Side-chain replacements in a minibinder against a VRR-NUC domain-containing protein

The target is a VRR-NUC domain-containing protein from Marinobacter sp.

Target sequence: MAKEKGLWLLLRENLEGIHLQRIETGMTGSGVPDVNGCGWGKEFWIELKEIHSGNQLTLRPMQVSWLAKRAMHGGQVFVLARKNDELKLFHIDSLSGIKELVSEGFKHKALVTLTKPYEWERLTGALLS

Starting binder sequence: MKKIYRQMLEVAEEVAGEKGIDESKLFADFEFFASIYEFYEDNGLPIDSAEEAIKNFKEYLEQ

In silico complex, binder last:
């Protein structure tokens, strides 16, 4: 949450043509993702993760349940992870899919992979697809 | 970890009683949530204390 502030600021400053809202809920229980966004009539949710070493994505069970349940209802939910300035966007479409992401971590197949200089339009295009 | 799953079932019974519904209506929710904790346990991933897991499950059911 607090340690993903840099990644939030990166998105806020660079994603154009969409409305982003950082979600700062209470510390327990909800599993609500860090960012809600909307553009061109499409809404999405992003959980932000900063990976400092290794490849493990640290998702709490409540975060997994929230993302999987929203996806089961047809919602557009994503995990955006950063490791060593590499950005990977993972699309969550099912409980089994997010379990595979948790198991494989940053090496999991990403919908979009960005390295500097970031092509932000690829990220926005994927979020709104 | 069998103890935590039994406690989750007790919570489902409690919530069902509070909502005036049959406990079986929450069985899919129990299986969904319990499977996530079982997955974490089976793979040696960090999980909450039993008390936190039960609290989280109750909040999940009340959503």
């Amino acid at each position: 949450m607090a340690k993903e502030k840099g990644l939030w600021l990166l998105l806020r400053e660079n994603l154009e043509g969409i409305h982003l809202q950082r979600i700062e809920t209470g510390m327990t229980g909800s599993g609500v993702p860090d960012v809600n966004g909307c553009g061109w009539g499409k809404e999405f949710w992003i959980e932000l993760k900063e990976i400092h070493s290794g490849n493990q994505l640290t998702l709490r069970p409540m975060q997994v349940s929230w993302l999987a349940k929203r996806a089961m209802h047809g919602g557009q939910v994503f995990v955006l992870a950063r490791k060593n300035d590499e950005l990977k966007l993972f699309h969550i479409d099912s409980l089994s899919g997010i379990k595979e992401l948790v198991s494989e971590g940053f090496k999991h197949k990403a919908l979009v992979t960005l390295t500097k200089p970031y092509e932000w339009e690829r990220l926005t295009g994927a979020l709104l697809s | 970890m069998k103890k935590i799953y039994r406690q989750m079932l007790e919570v489902a019974e409690e919530v069902a009683g509070e909502k005036g519904i049959d406990e079986s209506k929450l069985f899919a929710d129990f299986e969904f949530f319990a499977s996530i904790y079982e997955f974490y346990e089976d793979n040696g991933l960090p999980i909450d204390s039993a008390e936190e897991a039960i609290k989280n499950f109750k909040e999940y059911l009340e959503q």

Nothing here is measured: all structures and effects on binding are model predictions.

(1) Replacing F with N at position 33 and F with H at position 39 of the starting binder is predicted to be neutral. On helix 2, N33 trades packing against target M62 and S65 for a hydrogen bond to S65. H39 loses target V102 but hydrogen-bonds to S103 and the K99 backbone. The polar gains may offset the lost packing; neither replacement is kept.

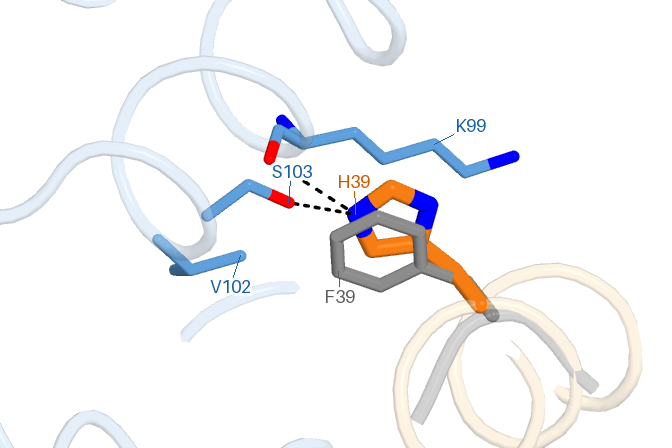
F to H at position 39 near target K99, V102 and S103, with the old side chain gray, the new one orange and target residues blue. Each close-up shows one of several predicted models, with close polar atoms joined by dashes; the description keeps to bonds found in a majority of the models.

(2) E to R at position 13 with E to K at position 14 leaves computed binding about level. These helix 1 positions make no stable target contact with either charge, which probably explains the indifference. The starting design remains the running best.

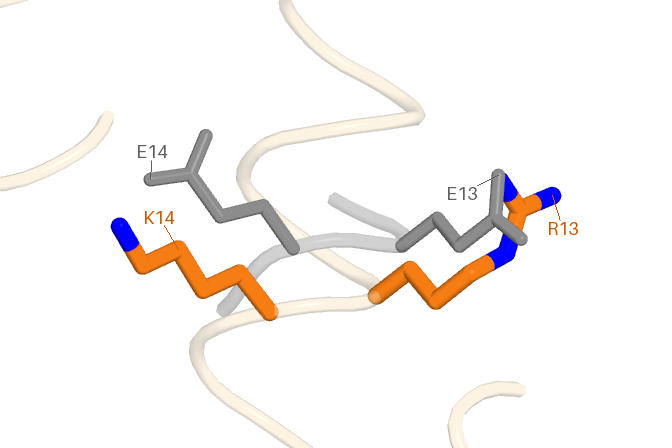
E to R at position 13 and E to K at position 14, with no target residue near enough to draw.

(3) F to Y at position 32 with L to N at position 45 is expected to hurt greatly. Binder F32, on helix 2, lies against target S65, A68, K69, M72 and L95, while loop residue L45 grazes target Q56 and V102. The candidate cannot be placed reliably, so added polarity at either site is only a possible cause.

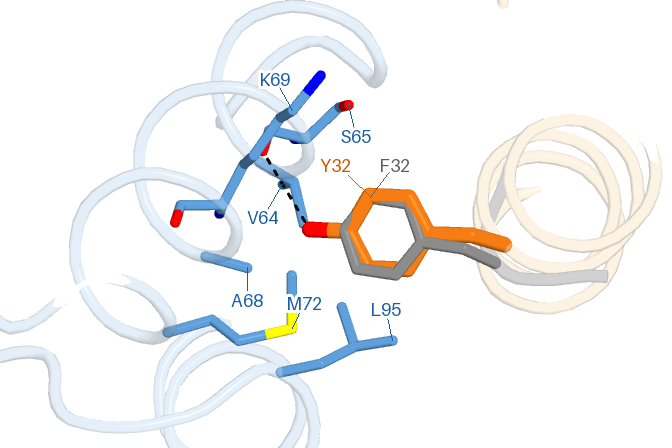
F to Y at position 32, near target S65, A68, K69, M72 and L95.

(4) The candidate with Y to H at position 40 and Q to F at position 63 scores below the running best. H40, on helix 2, keeps the hydrogen bond to the target L59 backbone and the contact with P61, but loses V64. Terminal F63 lacks glutamine's faint contact with target G29 and S30. Either loss could matter.

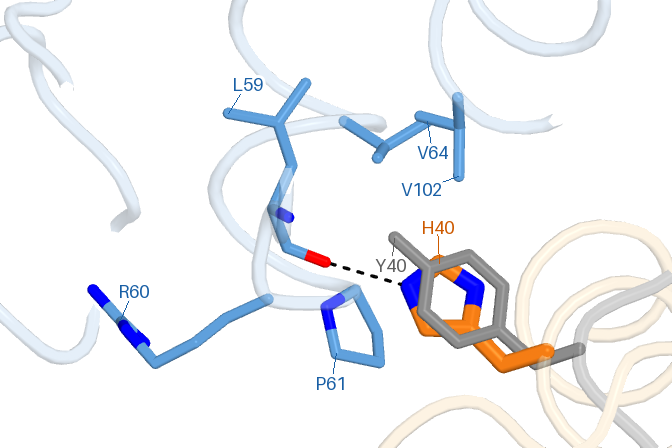
Y to H at position 40, beside target L59, P61 and V64.

(5) With F to T at position 32 and D to F at position 48, computed binding goes down sharply. Loop residue D48 originally only brushes target P61, and no dependable binding mode emerges for the candidate. Threonine may be too small and polar to replace the ring, or the new loop phenylalanine may be poorly accommodated.

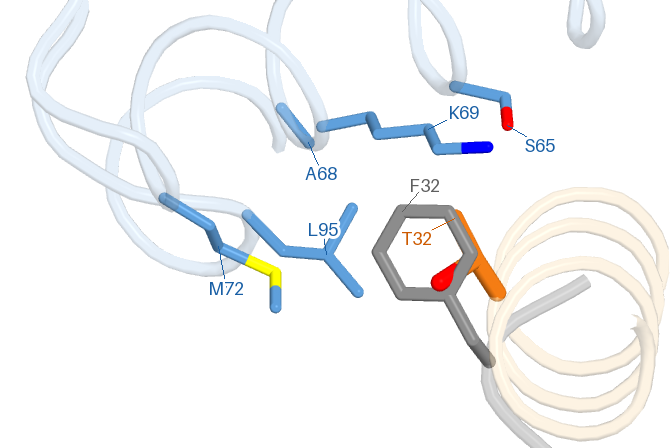
F to T at position 32, facing target S65, A68, K69, M72 and L95.

(6) F to E at position 32 with L to D at position 45 is predicted to be strongly deleterious. Two hydrophobic side chains become acids, and the binder's placement is uncertain. Burying a charge near target M72 and L95 would plausibly be costly, but this pair cannot apportion the effect.

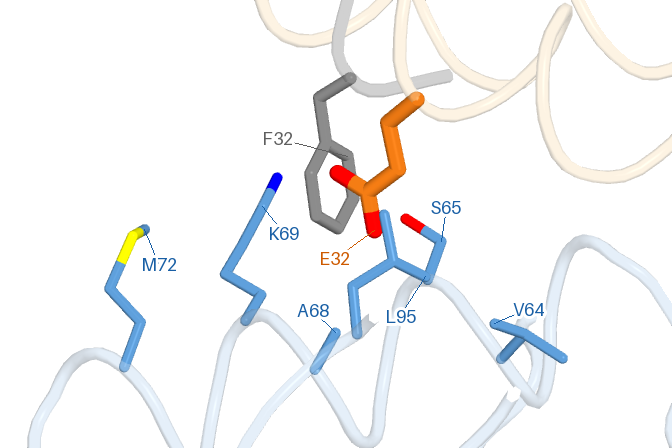
F to E at position 32, with target V64, S65, A68, K69, M72 and L95.

(7) The candidate carrying I to T at position 36 and Y to D at position 37 scores far below the running best. On helix 2, I36 originally covers target P61, V64, S65 and L95, and Y37 also rests on P61. Polar replacements probably suit this largely nonpolar patch poorly, though no reliable complex is available to show it.

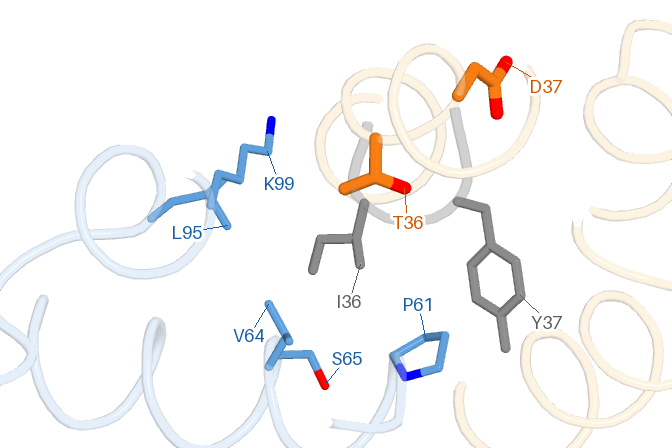
I to T at position 36 and Y to D at position 37, overlaid on the earlier design's pose near target P61, V64, S65 and L95.

(8) F to E at position 32, alone, is expected to hurt. Glutamate only skims target M72 and L95, giving up the ring's broad packing. The drop is smaller than in candidate 6, suggesting that aspartate at binder position 45 adds its own penalty there.

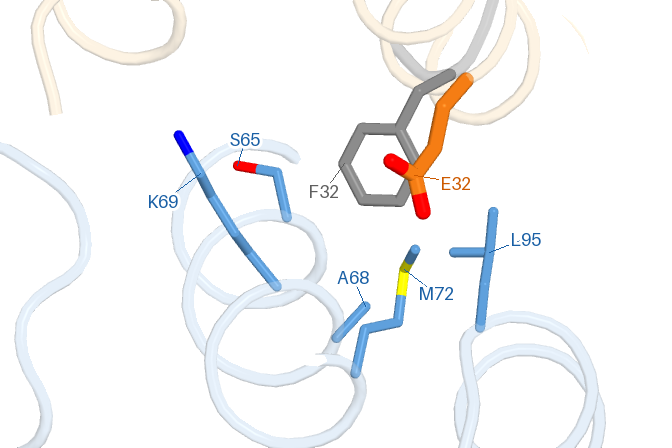
F to E at position 32, near target S65, A68, K69, M72 and L95.

(9) N to Y at position 56 is predicted to be neutral. This helix 3 residue keeps its contact with target M62 and now reaches G29, while binder D48 forms a salt bridge with target R60. The added contacts bring no evident benefit, and the running best is still the starting design.

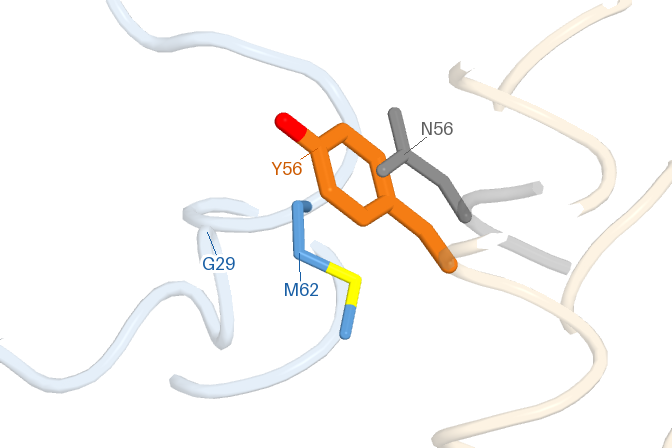
N to Y at position 56, beside target G29 and M62.

(10) F to L at position 32 with L to S at position 45 sends computed binding far down. The candidate has no trustworthy placement from which to read contacts. Since leucine keeps position 32 hydrophobic, suspicion falls partly on the polar residue at position 45, a feature shared with candidates 3 and 6.

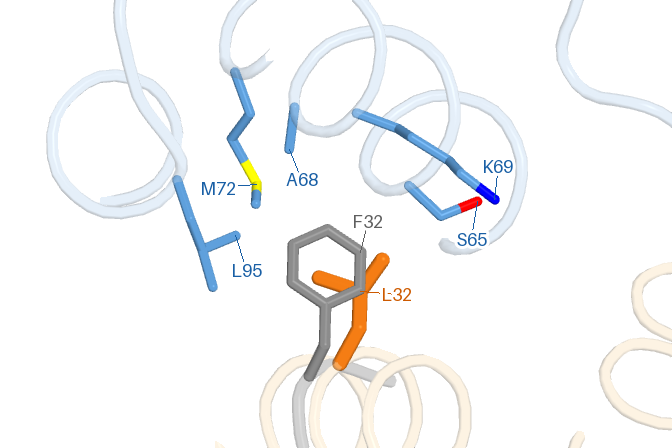
F to L at position 32, facing target S65, A68, K69, M72 and L95.

(11) N to L at position 43 with E to N at position 62 is predicted to be beneficial. L43, on helix 2, meets target S103, where asparagine makes no lasting contact. Position 62, on helix 3, stays off the interface, but nearby binder E59 now touches target S30 and M62, and binder Q63 hydrogen-bonds to the S30 backbone. Either replacement could be responsible, and both enter the running best.

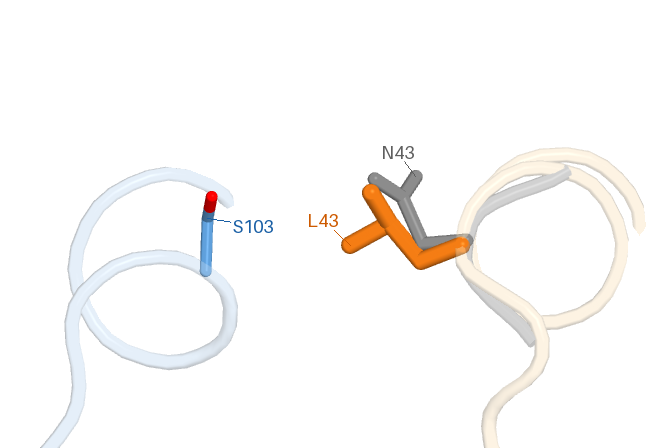
N to L at position 43, next to target S103.

(12) With F to I at position 32 and E to I at position 59, computed binding goes up. I32 touches target K69 and M72, whereas F32 in the running best touches S65, A68, M72 and L95. I59 keeps target M62, a suitable nonpolar partner, but loses S30. Binder D29 gains a salt bridge to target K69 and binder Y40 reaches target R60, while binder Y37 and L43 lose their packing. A small shift in fit may explain the gain, and both replacements are carried forward.

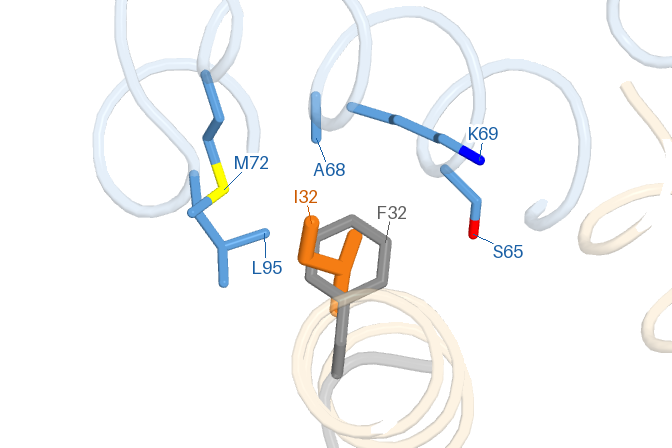
F to I at position 32, among target S65, A68, K69, M72 and L95.

(13) N to S at position 56 with Q to I at position 63 is expected to hurt substantially. Position 56 only grazes target G29 and M62 with either side chain, whereas I63 forfeits the hydrogen bond to the target S30 backbone. That loss is the likelier cause, although it is not isolated.

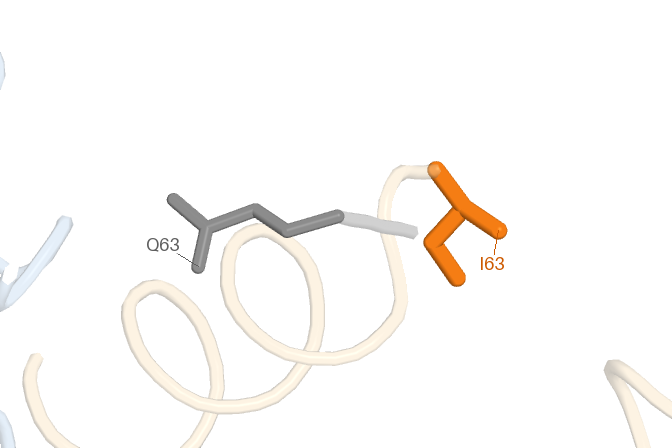
Q to I at position 63, with the old binder overlaid on the new pose and no target residue near enough to draw.

(14) F to L at position 39 is expected to help. Leucine retains the packing against target K99 and V102. Binder I32 gains target S65 and L95, and binder I36 exchanges S65 for K99. The smaller side chain may let helix 2 settle more snugly, and this candidate becomes the running best.

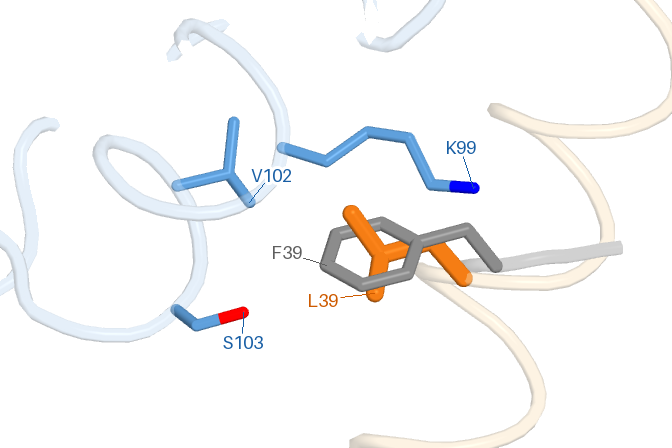
F to L at position 39, near target K99, V102 and S103.

(15) Y to F at position 40 with Q to F at position 63 is predicted to be highly deleterious. F40 preserves the ring's packing but lacks the hydroxyl that bonds to the target L59 backbone, and F63 loses the bond to target S30. Both polar anchors vanish together, so their shares remain unknown.

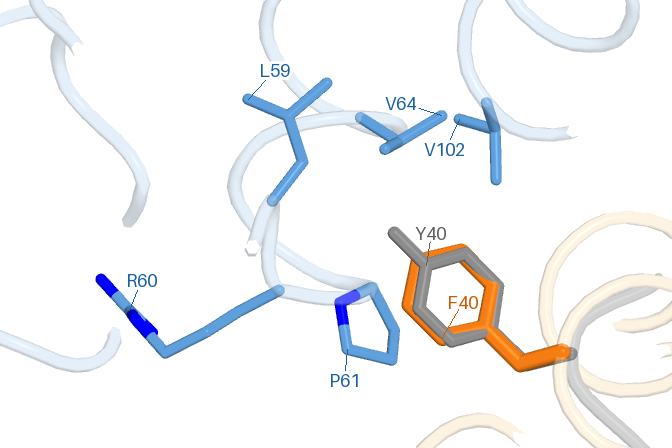
Y to F at position 40, among target L59, R60, P61, V64 and V102.

(16) The candidate with L to V at position 39 scores below the running best. Valine still touches target K99 but no longer V102, and binder I32 loses target S65. Valine appears too short to span the site, so leucine stays.

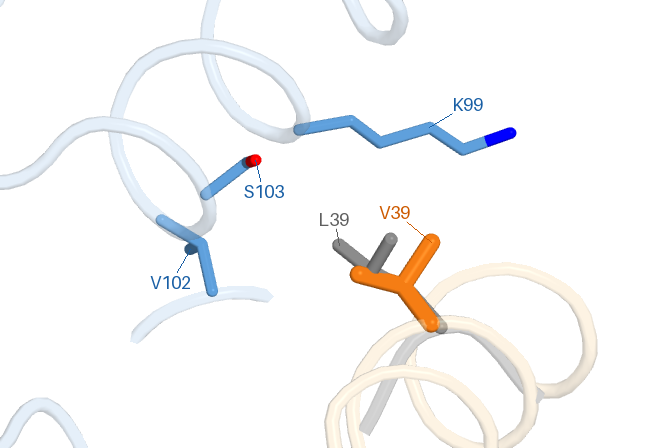
L to V at position 39, beside target K99, V102 and S103.

The overall best is candidate 14, whose predicted binding is far above that of the start. It carries F to I at position 32, F to L at position 39, N to L at position 43, E to I at position 59 and E to N at position 62.

Final binder sequence: MKKIYRQMLEVAEEVAGEKGIDESKLFADFEIFASIYELYEDLGLPIDSAEEAIKNFKIYLNQ

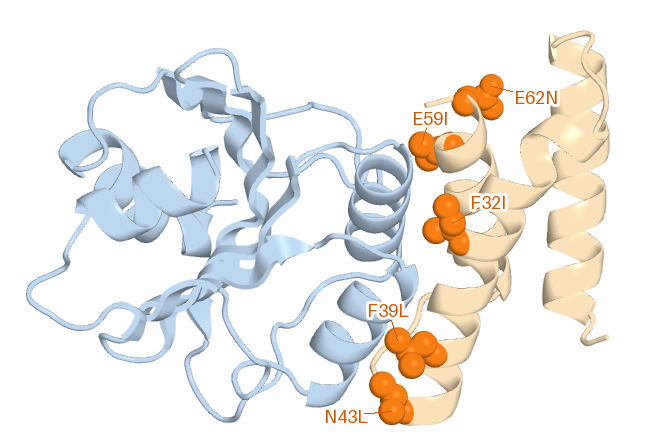
The final complex, with the target pale blue, the binder pale orange and side chains that differ from the start as orange spheres.

The predictions favor a hydrophobic face on binder helix 2: I32 against target M72 and L95, I36 against P61 and V64, and L39 across K99 and V102. At position 39, single replacements place leucine above both phenylalanine and valine. Binder L43 near target S103 and binder I59 on target M62 extend the packing, though they, like I32, are supported only by paired replacements.

Around this face, the favored design has an acid at binder position 29 for target K69, and hydrogen bonds from binder Y40, Y60 and Q63 to the target backbone at L59, S65 and S30, respectively. The predictions argue against an acid at binder position 32 and, on paired evidence, against polar residues at 36 and 45 or the loss of Y40 or Q63.